Shaping a small helical binder against a DUF6150 family protein

A tyrosine, with a ring that offers a flat surface and a hydroxyl that can form hydrogen bonds, sat in a loop between the hydrophobic and acidic parts of this site. It belonged to the target, a DUF6150 family protein from an unclassified Reichenbachiella, whose sequence here may be a single domain. The binder was a 64-residue helical miniprotein. Every structure and outcome below was computed, and no affinity was measured.

The target: MISLILFLIFLPWTGFSPSGSQFDPCEIYGKVYVESNPRYAHFRVYEDDSEAFADIIIFDEENTLYADEPGHWSFVDDRDFADVYIYFEKDRNLADFAVYYTDYASFAGCNR

The starting binder: QPASPEEVIRMLRLKREAKQALDAQPSFEAALRELFRNVPVTPELIRAIAEIRGKKMLRDAARA

The predicted pose of the binder on its target:
Amino acid sequence: MISLILFLIFLPWTGFSPSGSQFDPCEIYGKVYVESNPRYAHFRVYEDDSEAFADIIIFDEENTLYADEPGHWSFVDDRDFADVYIYFEKDRNLADFAVYYTDYASFAGCNR
Amino acid sequence: QPASPEEVIRMLRLKREAKQALDAQPSFEAALRELFRNVPVTPELIRAIAEIRGKKMLRDAARA
């Protein structure tokens, strides 16, 4: 007889919904280094040409000092100065999330 | 020693929360007092505060 104790112990575990996301792409900002190999990146990102399908709207900050809010990214050439390592995927199905670039800093941020 | 994706997000969140708390106060001393009341003092927090303060000083100097 499977004991009632085993059943009760497993019920809480089956009731836990694992977070479908260990991270929220809407929180990403800062100095970004573009990796050439996805194995070395923190995130695989699809650059969407449609705002409607992007998870986060990105403003490309020319000055790294201003890349300090979600969606404000400044691309750096030195991996040691970067906050985030990103590989750009060509296939959305392989990417962790999608981004859309804006020319307006006030539009940058979460698109959900 | 690249951080995991989860650790990267956690550090970005910590820096943003520290910045918001520091910006909410009229002086740096008041901001630190309030921040240390609400958040455990860790090496990560101290580094975040130093970075936030240094960036502000550089921005202010660039506008001069």

That tyrosine was the target's Y29, and the binder's first helix ran across it with L12 and R16. Earlier in that helix, P5, V8 and I9 met a patch formed by the target's F23, I28, H42 and F43, while R13 and K15 made salt bridges to the target's E27 and D83. From the binder's third helix, K55, L58 and R59 gathered around the target's L65. Each round made one swap in the template, meaning the best design so far, and was judged against it.

Round 1 was A3R, and in a word, the prediction was neutral. Position 3, in the binder's opening loop, made a backbone hydrogen bond to the target's H42 with either residue. A backbone contact need not depend on the side chain, which may explain why a long, charged arginine added nothing. The starting design remained the template.

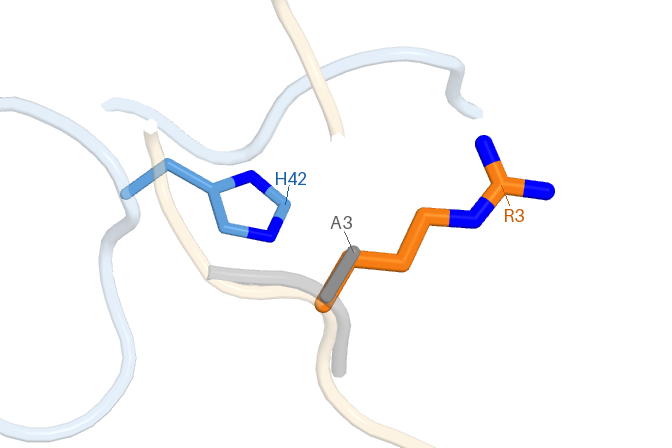
A3R beside the target's H42, with the old side chain gray, the new one orange and target residues blue, as in all the close-ups. Each close-up shows one of several predicted models, with close polar atoms joined by dashes; the text follows the consensus of the predictions, so the two can differ.

Round 2 made the swap K19Y, and predicted binding was essentially unchanged. The lysine, in the first helix, had only grazed the target's D68, and the tyrosine found no lasting partner. The binder's P2 and P5 gained packing, while A3 and R59 lost hydrogen bonds and R59 left the target's Y66. These changes may have offset each other, and the swap was not kept.

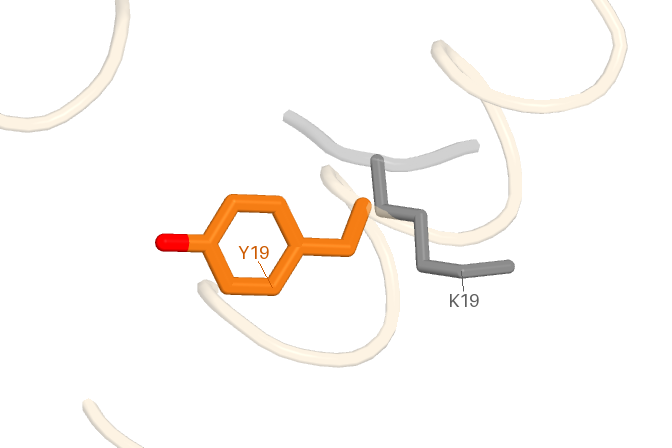
K19Y, with the old binder overlaid on the new pose and no target residue near enough to draw.

Round 3 tried E6S, and predicted affinity held about level. The glutamate near the start of the first helix had brushed the target's Q22, and the serine brushed S21 and Q22. Such glancing contact seemed to make little demand on charge or length. The template stayed as it was.

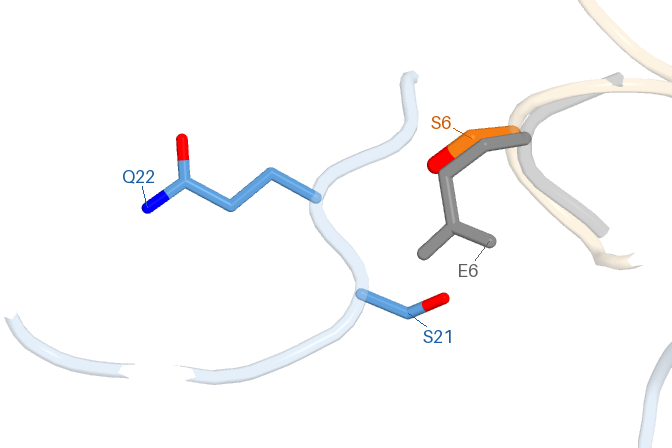
E6S with the target's S21 and Q22.

When L12I was introduced in round 4, predicted binding weakened. The leucine had lain against the target's Y29 and made a backbone hydrogen bond to it, and the isoleucine retained only the packing. New contacts elsewhere, including a salt bridge from the binder's E51 to the target's K31, did not compensate. Isoleucine branches closer to the backbone than leucine does, so it probably fitted this spot differently despite being the same size. Leucine stayed.

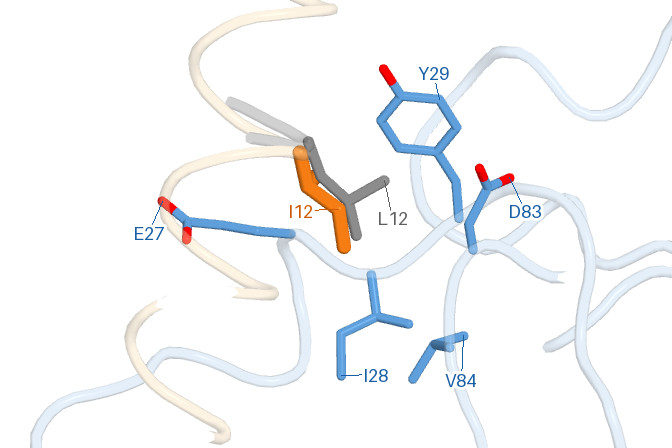
L12I among the target's E27, I28, Y29, D83 and V84.

A18I, in round 5, was predicted to favor complex formation strongly. Neither residue at this first-helix position had a steady contact with the target. Elsewhere, the binder's P2 gained the target's Y40 and P5 gained F23, although A3 lost its hydrogen bond and K55 came near the like-charged K31. The larger hydrophobic side chain may have steadied the binder's own fold, but the contacts did not establish a cause. The A18I design became the template.

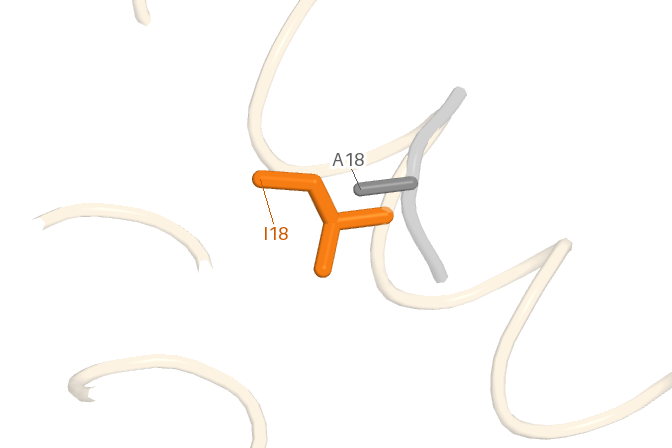
A18I, with no target residue close enough to be shown.

Round 6 was K15R, and the computed verdict was much worse. In this template the lysine, in the first helix, only skimmed the target's Y29 and D83, whereas arginine formed a salt bridge with D83. The binder's A3 regained its hydrogen bond, but P2 lost the target's Y40 and Y85, and P5 lost F23. Accommodating arginine's broader tip may have disturbed how the helix sat. The swap was dropped, salt bridge and all.

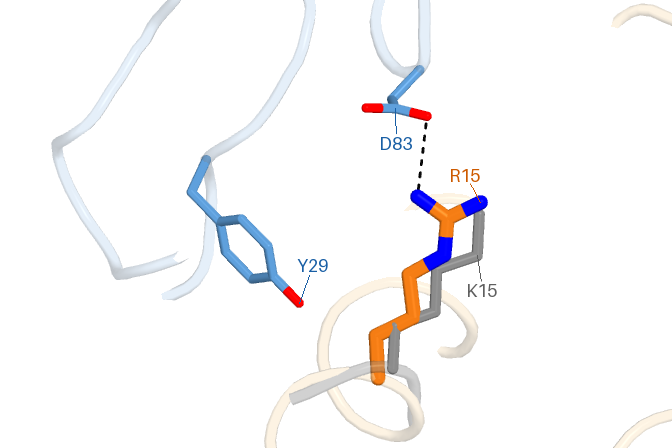
K15R next to the target's Y29 and D83.

Round 7 changed the binder's first residue with Q1W, and the result was a decline in predicted binding. Neither glutamine nor tryptophan held on to the target from this loop position, so the contacts offered no explanation. Glutamine was retained.

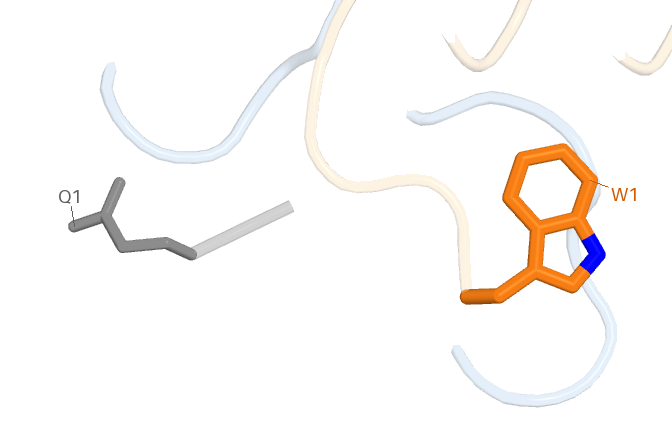
Q1W, with the old binder superimposed on the new pose and no target residue within drawing range.

Round 8 tried R16E, and predicted affinity fell sharply. In the template, this first-helix arginine lay against the target's Y29 and P70, made a backbone hydrogen bond to Y29 and formed a salt bridge with E69. Glutamate made only faint contact with these residues and D68. The swap removed a long packing surface and put negative charge beside an acidic loop, and both probably hurt. It was not kept.

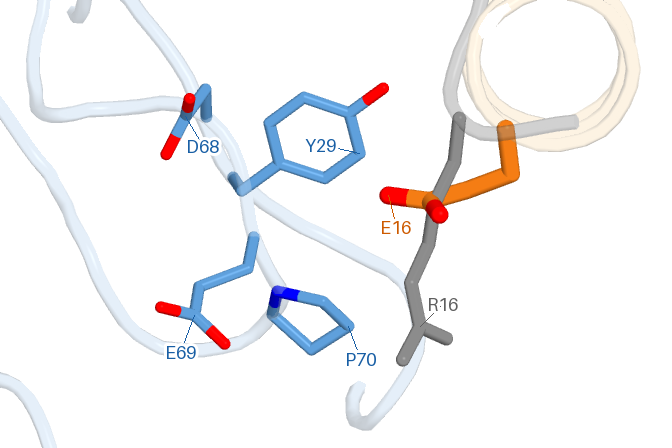
R16E with the target's Y29, D68, E69 and P70.

With R16V in round 9, modelled binding weakened. Valine still touched the target's Y29, but the hydrogen bond, the P70 contact and the E69 salt bridge were gone. Its cost was smaller than glutamate's, which suggested that losing arginine's reach and charge was one penalty and adding an acid was another. R16 stayed.

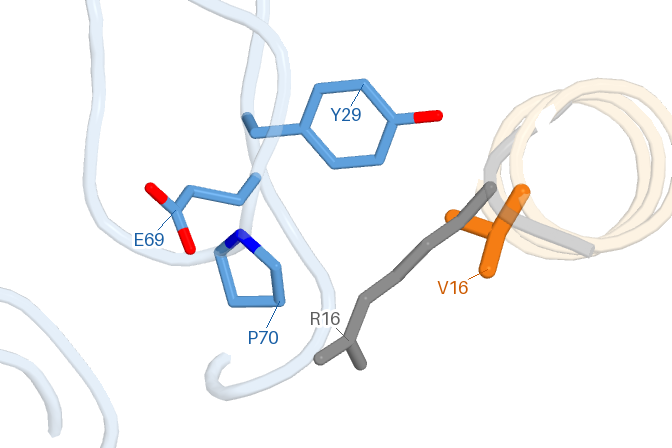
R16V with the target's Y29, E69 and P70.

R63V, in round 10, likely left complex formation unaffected. This position at the end of the third helix had no persistent target contact before or after, which fitted its tolerance of a very different side chain. The binder's E6 gained a hydrogen bond to the backbone of the target's Q22 without evident benefit, and the template was unchanged.

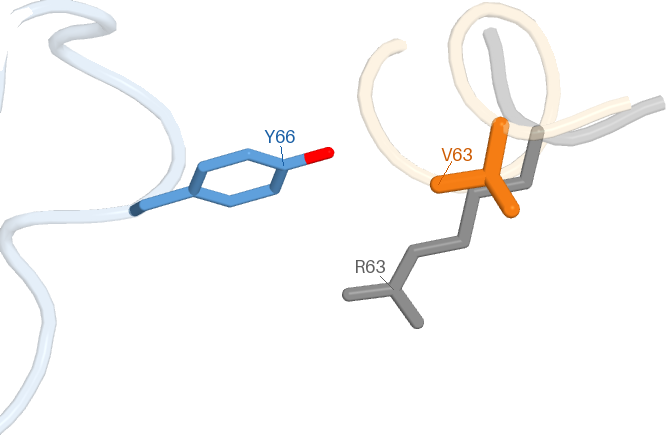
R63V near the target's Y66.

Round 11 was R59S, and the prediction came out much worse. From the third helix, arginine had rested against the target's L65 and Y66 and paired with D68, as its long stem and charged tip allow. Serine reached none of them. The binder's K55 and L58 also lost hold of L65, suggesting that R59 helped seat its neighbors. Arginine was kept.

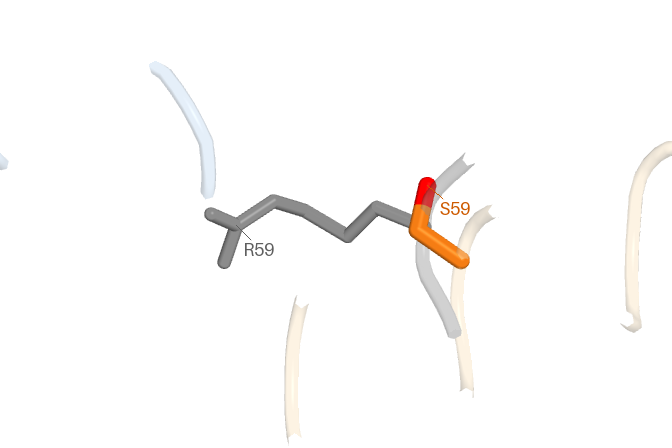
R59S, with the old binder laid over the new pose and no target residue near enough to appear.

Round 12 returned to the opening loop with A3N, and predicted binding showed no real change. Alanine now only brushed the target's H42, and asparagine restored the backbone hydrogen bond, while the binder's P5 lost F23. As with arginine here, the side chain seemed to matter little, and the swap was not carried forward.

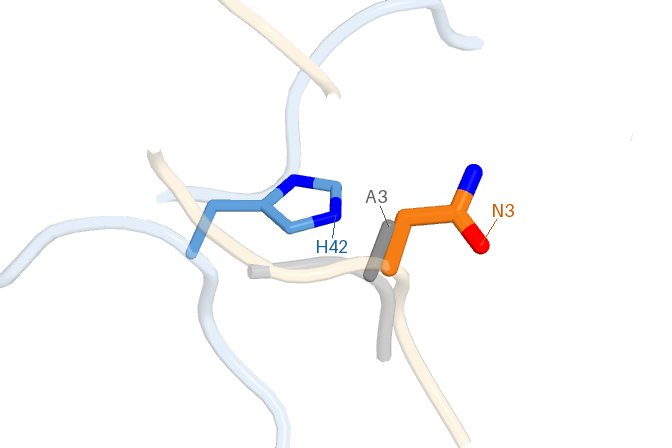
A3N beside the target's H42.

Round 13 tried P2F, and predicted affinity was maintained. Proline, in the same loop, had sat against the target's Y40 and Y85, and phenylalanine spread onto A41 and H42 as well. The binder's A3 recovered its hydrogen bond, but P5 again lost F23. Either ring apparently served on this aromatic surface, and the template kept proline.

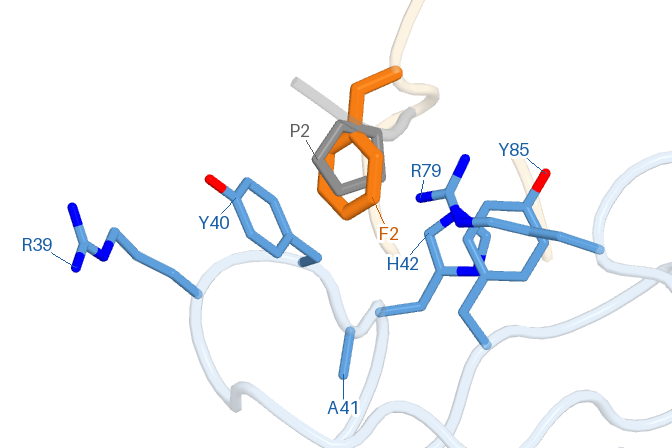
P2F among the target's R39, Y40, A41, H42, R79 and Y85.

When L12I was introduced again in round 14, now alongside I18, predicted binding weakened greatly. Leucine had contacted both I28 and Y29 of the target. Isoleucine lost I28, and the binder's P5 and I9 lost F23 and E27, respectively. This time the backbone hydrogen bond to Y29 survived, so its loss could not explain both isoleucine results, and side-chain shape was the likelier cause. The swap was discarded.

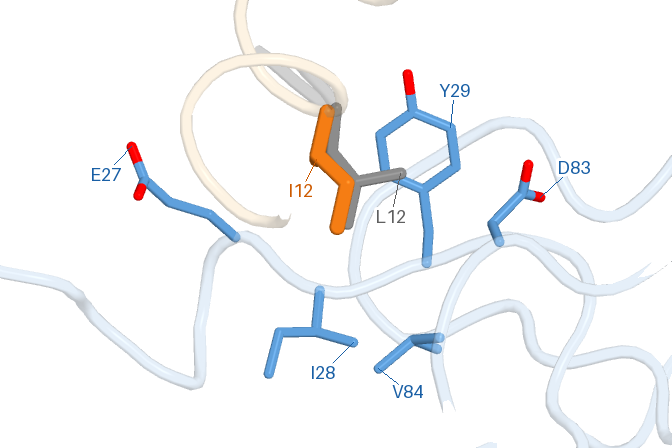
L12I in the I18 template, with the target's E27, I28, Y29, D83 and V84.

L12F, in round 15, was predicted to disfavor complex formation strongly. Phenylalanine kept leucine's packing with the target's I28 and Y29 and added E27, but lost the backbone hydrogen bond. The binder's P2, P5 and I9 each lost a partner, though some new contacts formed around H42 and V84. Together with isoleucine, this suggested a snug site where being hydrophobic was not enough. Leucine remained.

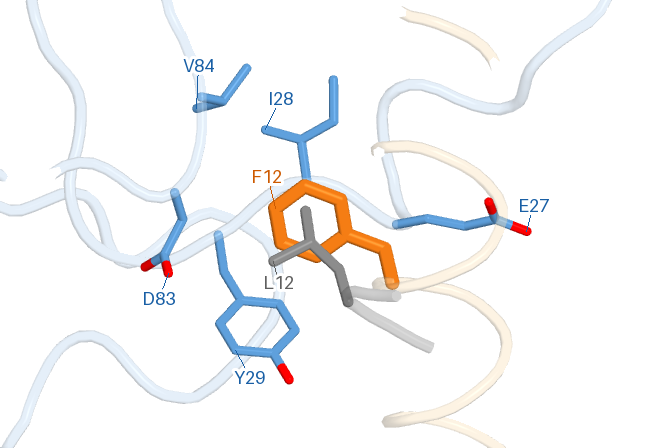
L12F surrounded by the target's E27, I28, Y29, D83 and V84.

Round 16 was R59E, and the modelled outcome was much worse. Glutamate kept none of arginine's contacts with the target's L65, Y66 and D68. The pose shifted, bringing the binder's E51 to the target's K31 and L65, and K55 to Y66. Repulsion from D68 may have contributed, but uncharged serine had also cost heavily, so losing arginine was probably the main problem. The template was unchanged.

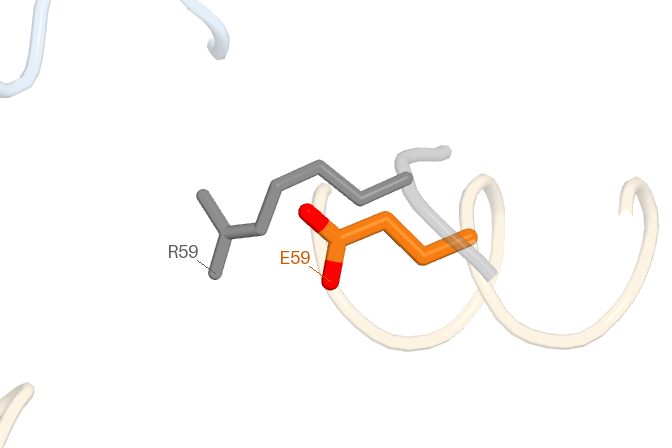
R59E, with the old binder overlaid on the new pose and no target residue close enough to draw.

Round 17 made the swap A62E, and predicted binding improved. Alanine, late in the third helix, had no steady contact with the target, while glutamate made hydrogen bonds to the target's N63 and Y66. A carboxylate can accept hydrogen bonds from both an amide and a tyrosine hydroxyl, so it plausibly extended the patch around R59. This design, carrying I18 and E62, became the template.

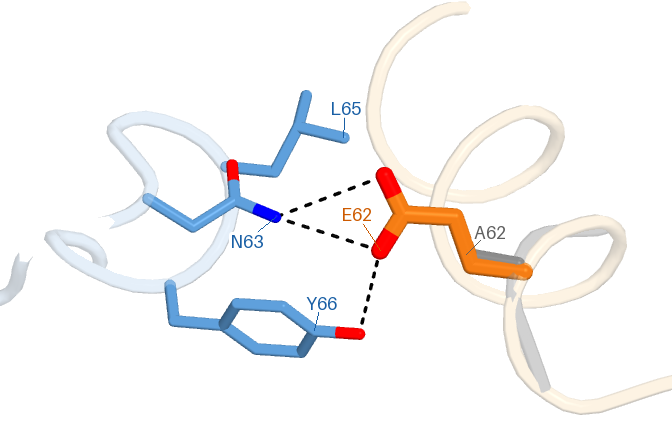
A62E with the target's N63, L65 and Y66, the old binder superimposed on the new pose.

Round 18 tried K15R in the updated template, and predicted affinity worsened. Lysine already had a salt bridge with the target's D83 here, and arginine simply reproduced it. The binder's P2 lost Y40 and P5 lost F23, as in round 6, while A3 and P5 gained contacts with H42. Altered seating of the helix was again a possible cause, though P5 had also lost F23 in neutral rounds. Lysine stayed.

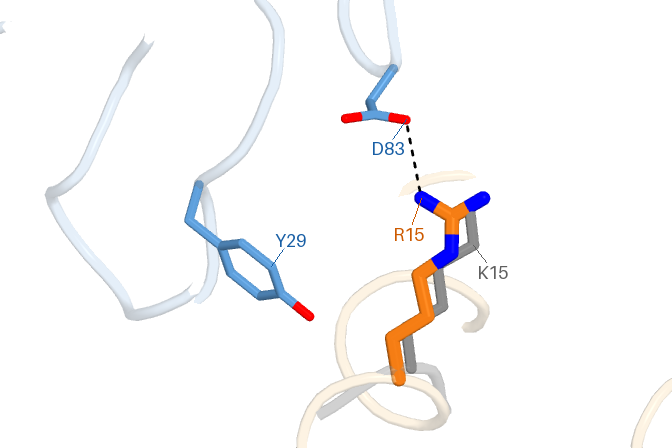
K15R in the template carrying E62, with the target's Y29 and D83.

The best design overall combined A18I and A62E. Its predicted binding was far better than that of the start, and its interface was modelled with confidence.

Its sequence: QPASPEEVIRMLRLKREIKQALDAQPSFEAALRELFRNVPVTPELIRAIAEIRGKKMLRDAERA

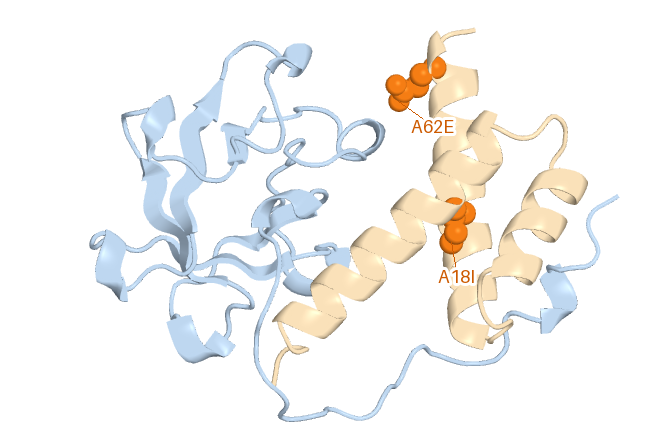
The whole final complex, with the target pale blue, the binder pale orange and the changed side chains, I18 and E62, as orange spheres.

Taken together, the predictions favored a binder that held the target's Y29 loop with its first helix and the L65 and Y66 surface with its third. Binder position 12 called for leucine against I28 and Y29. Positions 16 and 59 called for arginine, long enough to lie along hydrophobic surfaces and positive to suit the acidic loop containing D68 and E69. Lysine was preferred to arginine at 15, opposite D83. Glutamate at 62 supplied hydrogen bonds to N63 and Y66, and isoleucine at 18 helped, apparently indirectly. The binder's P5, V8, I9, R13, K55 and L58 also contacted the target, but were never varied.

The predictions argued against isoleucine or phenylalanine at 12, short or acidic side chains at 16 and 59, and tryptophan at 1. Positions 2, 3, 6, 19 and 63 tolerated the swaps tried without gaining from them. An added contact alone was a poor guide, and the models favored keeping the fit at 12, 15, 16 and 59 intact while reaching for polar partners at the edge of the site.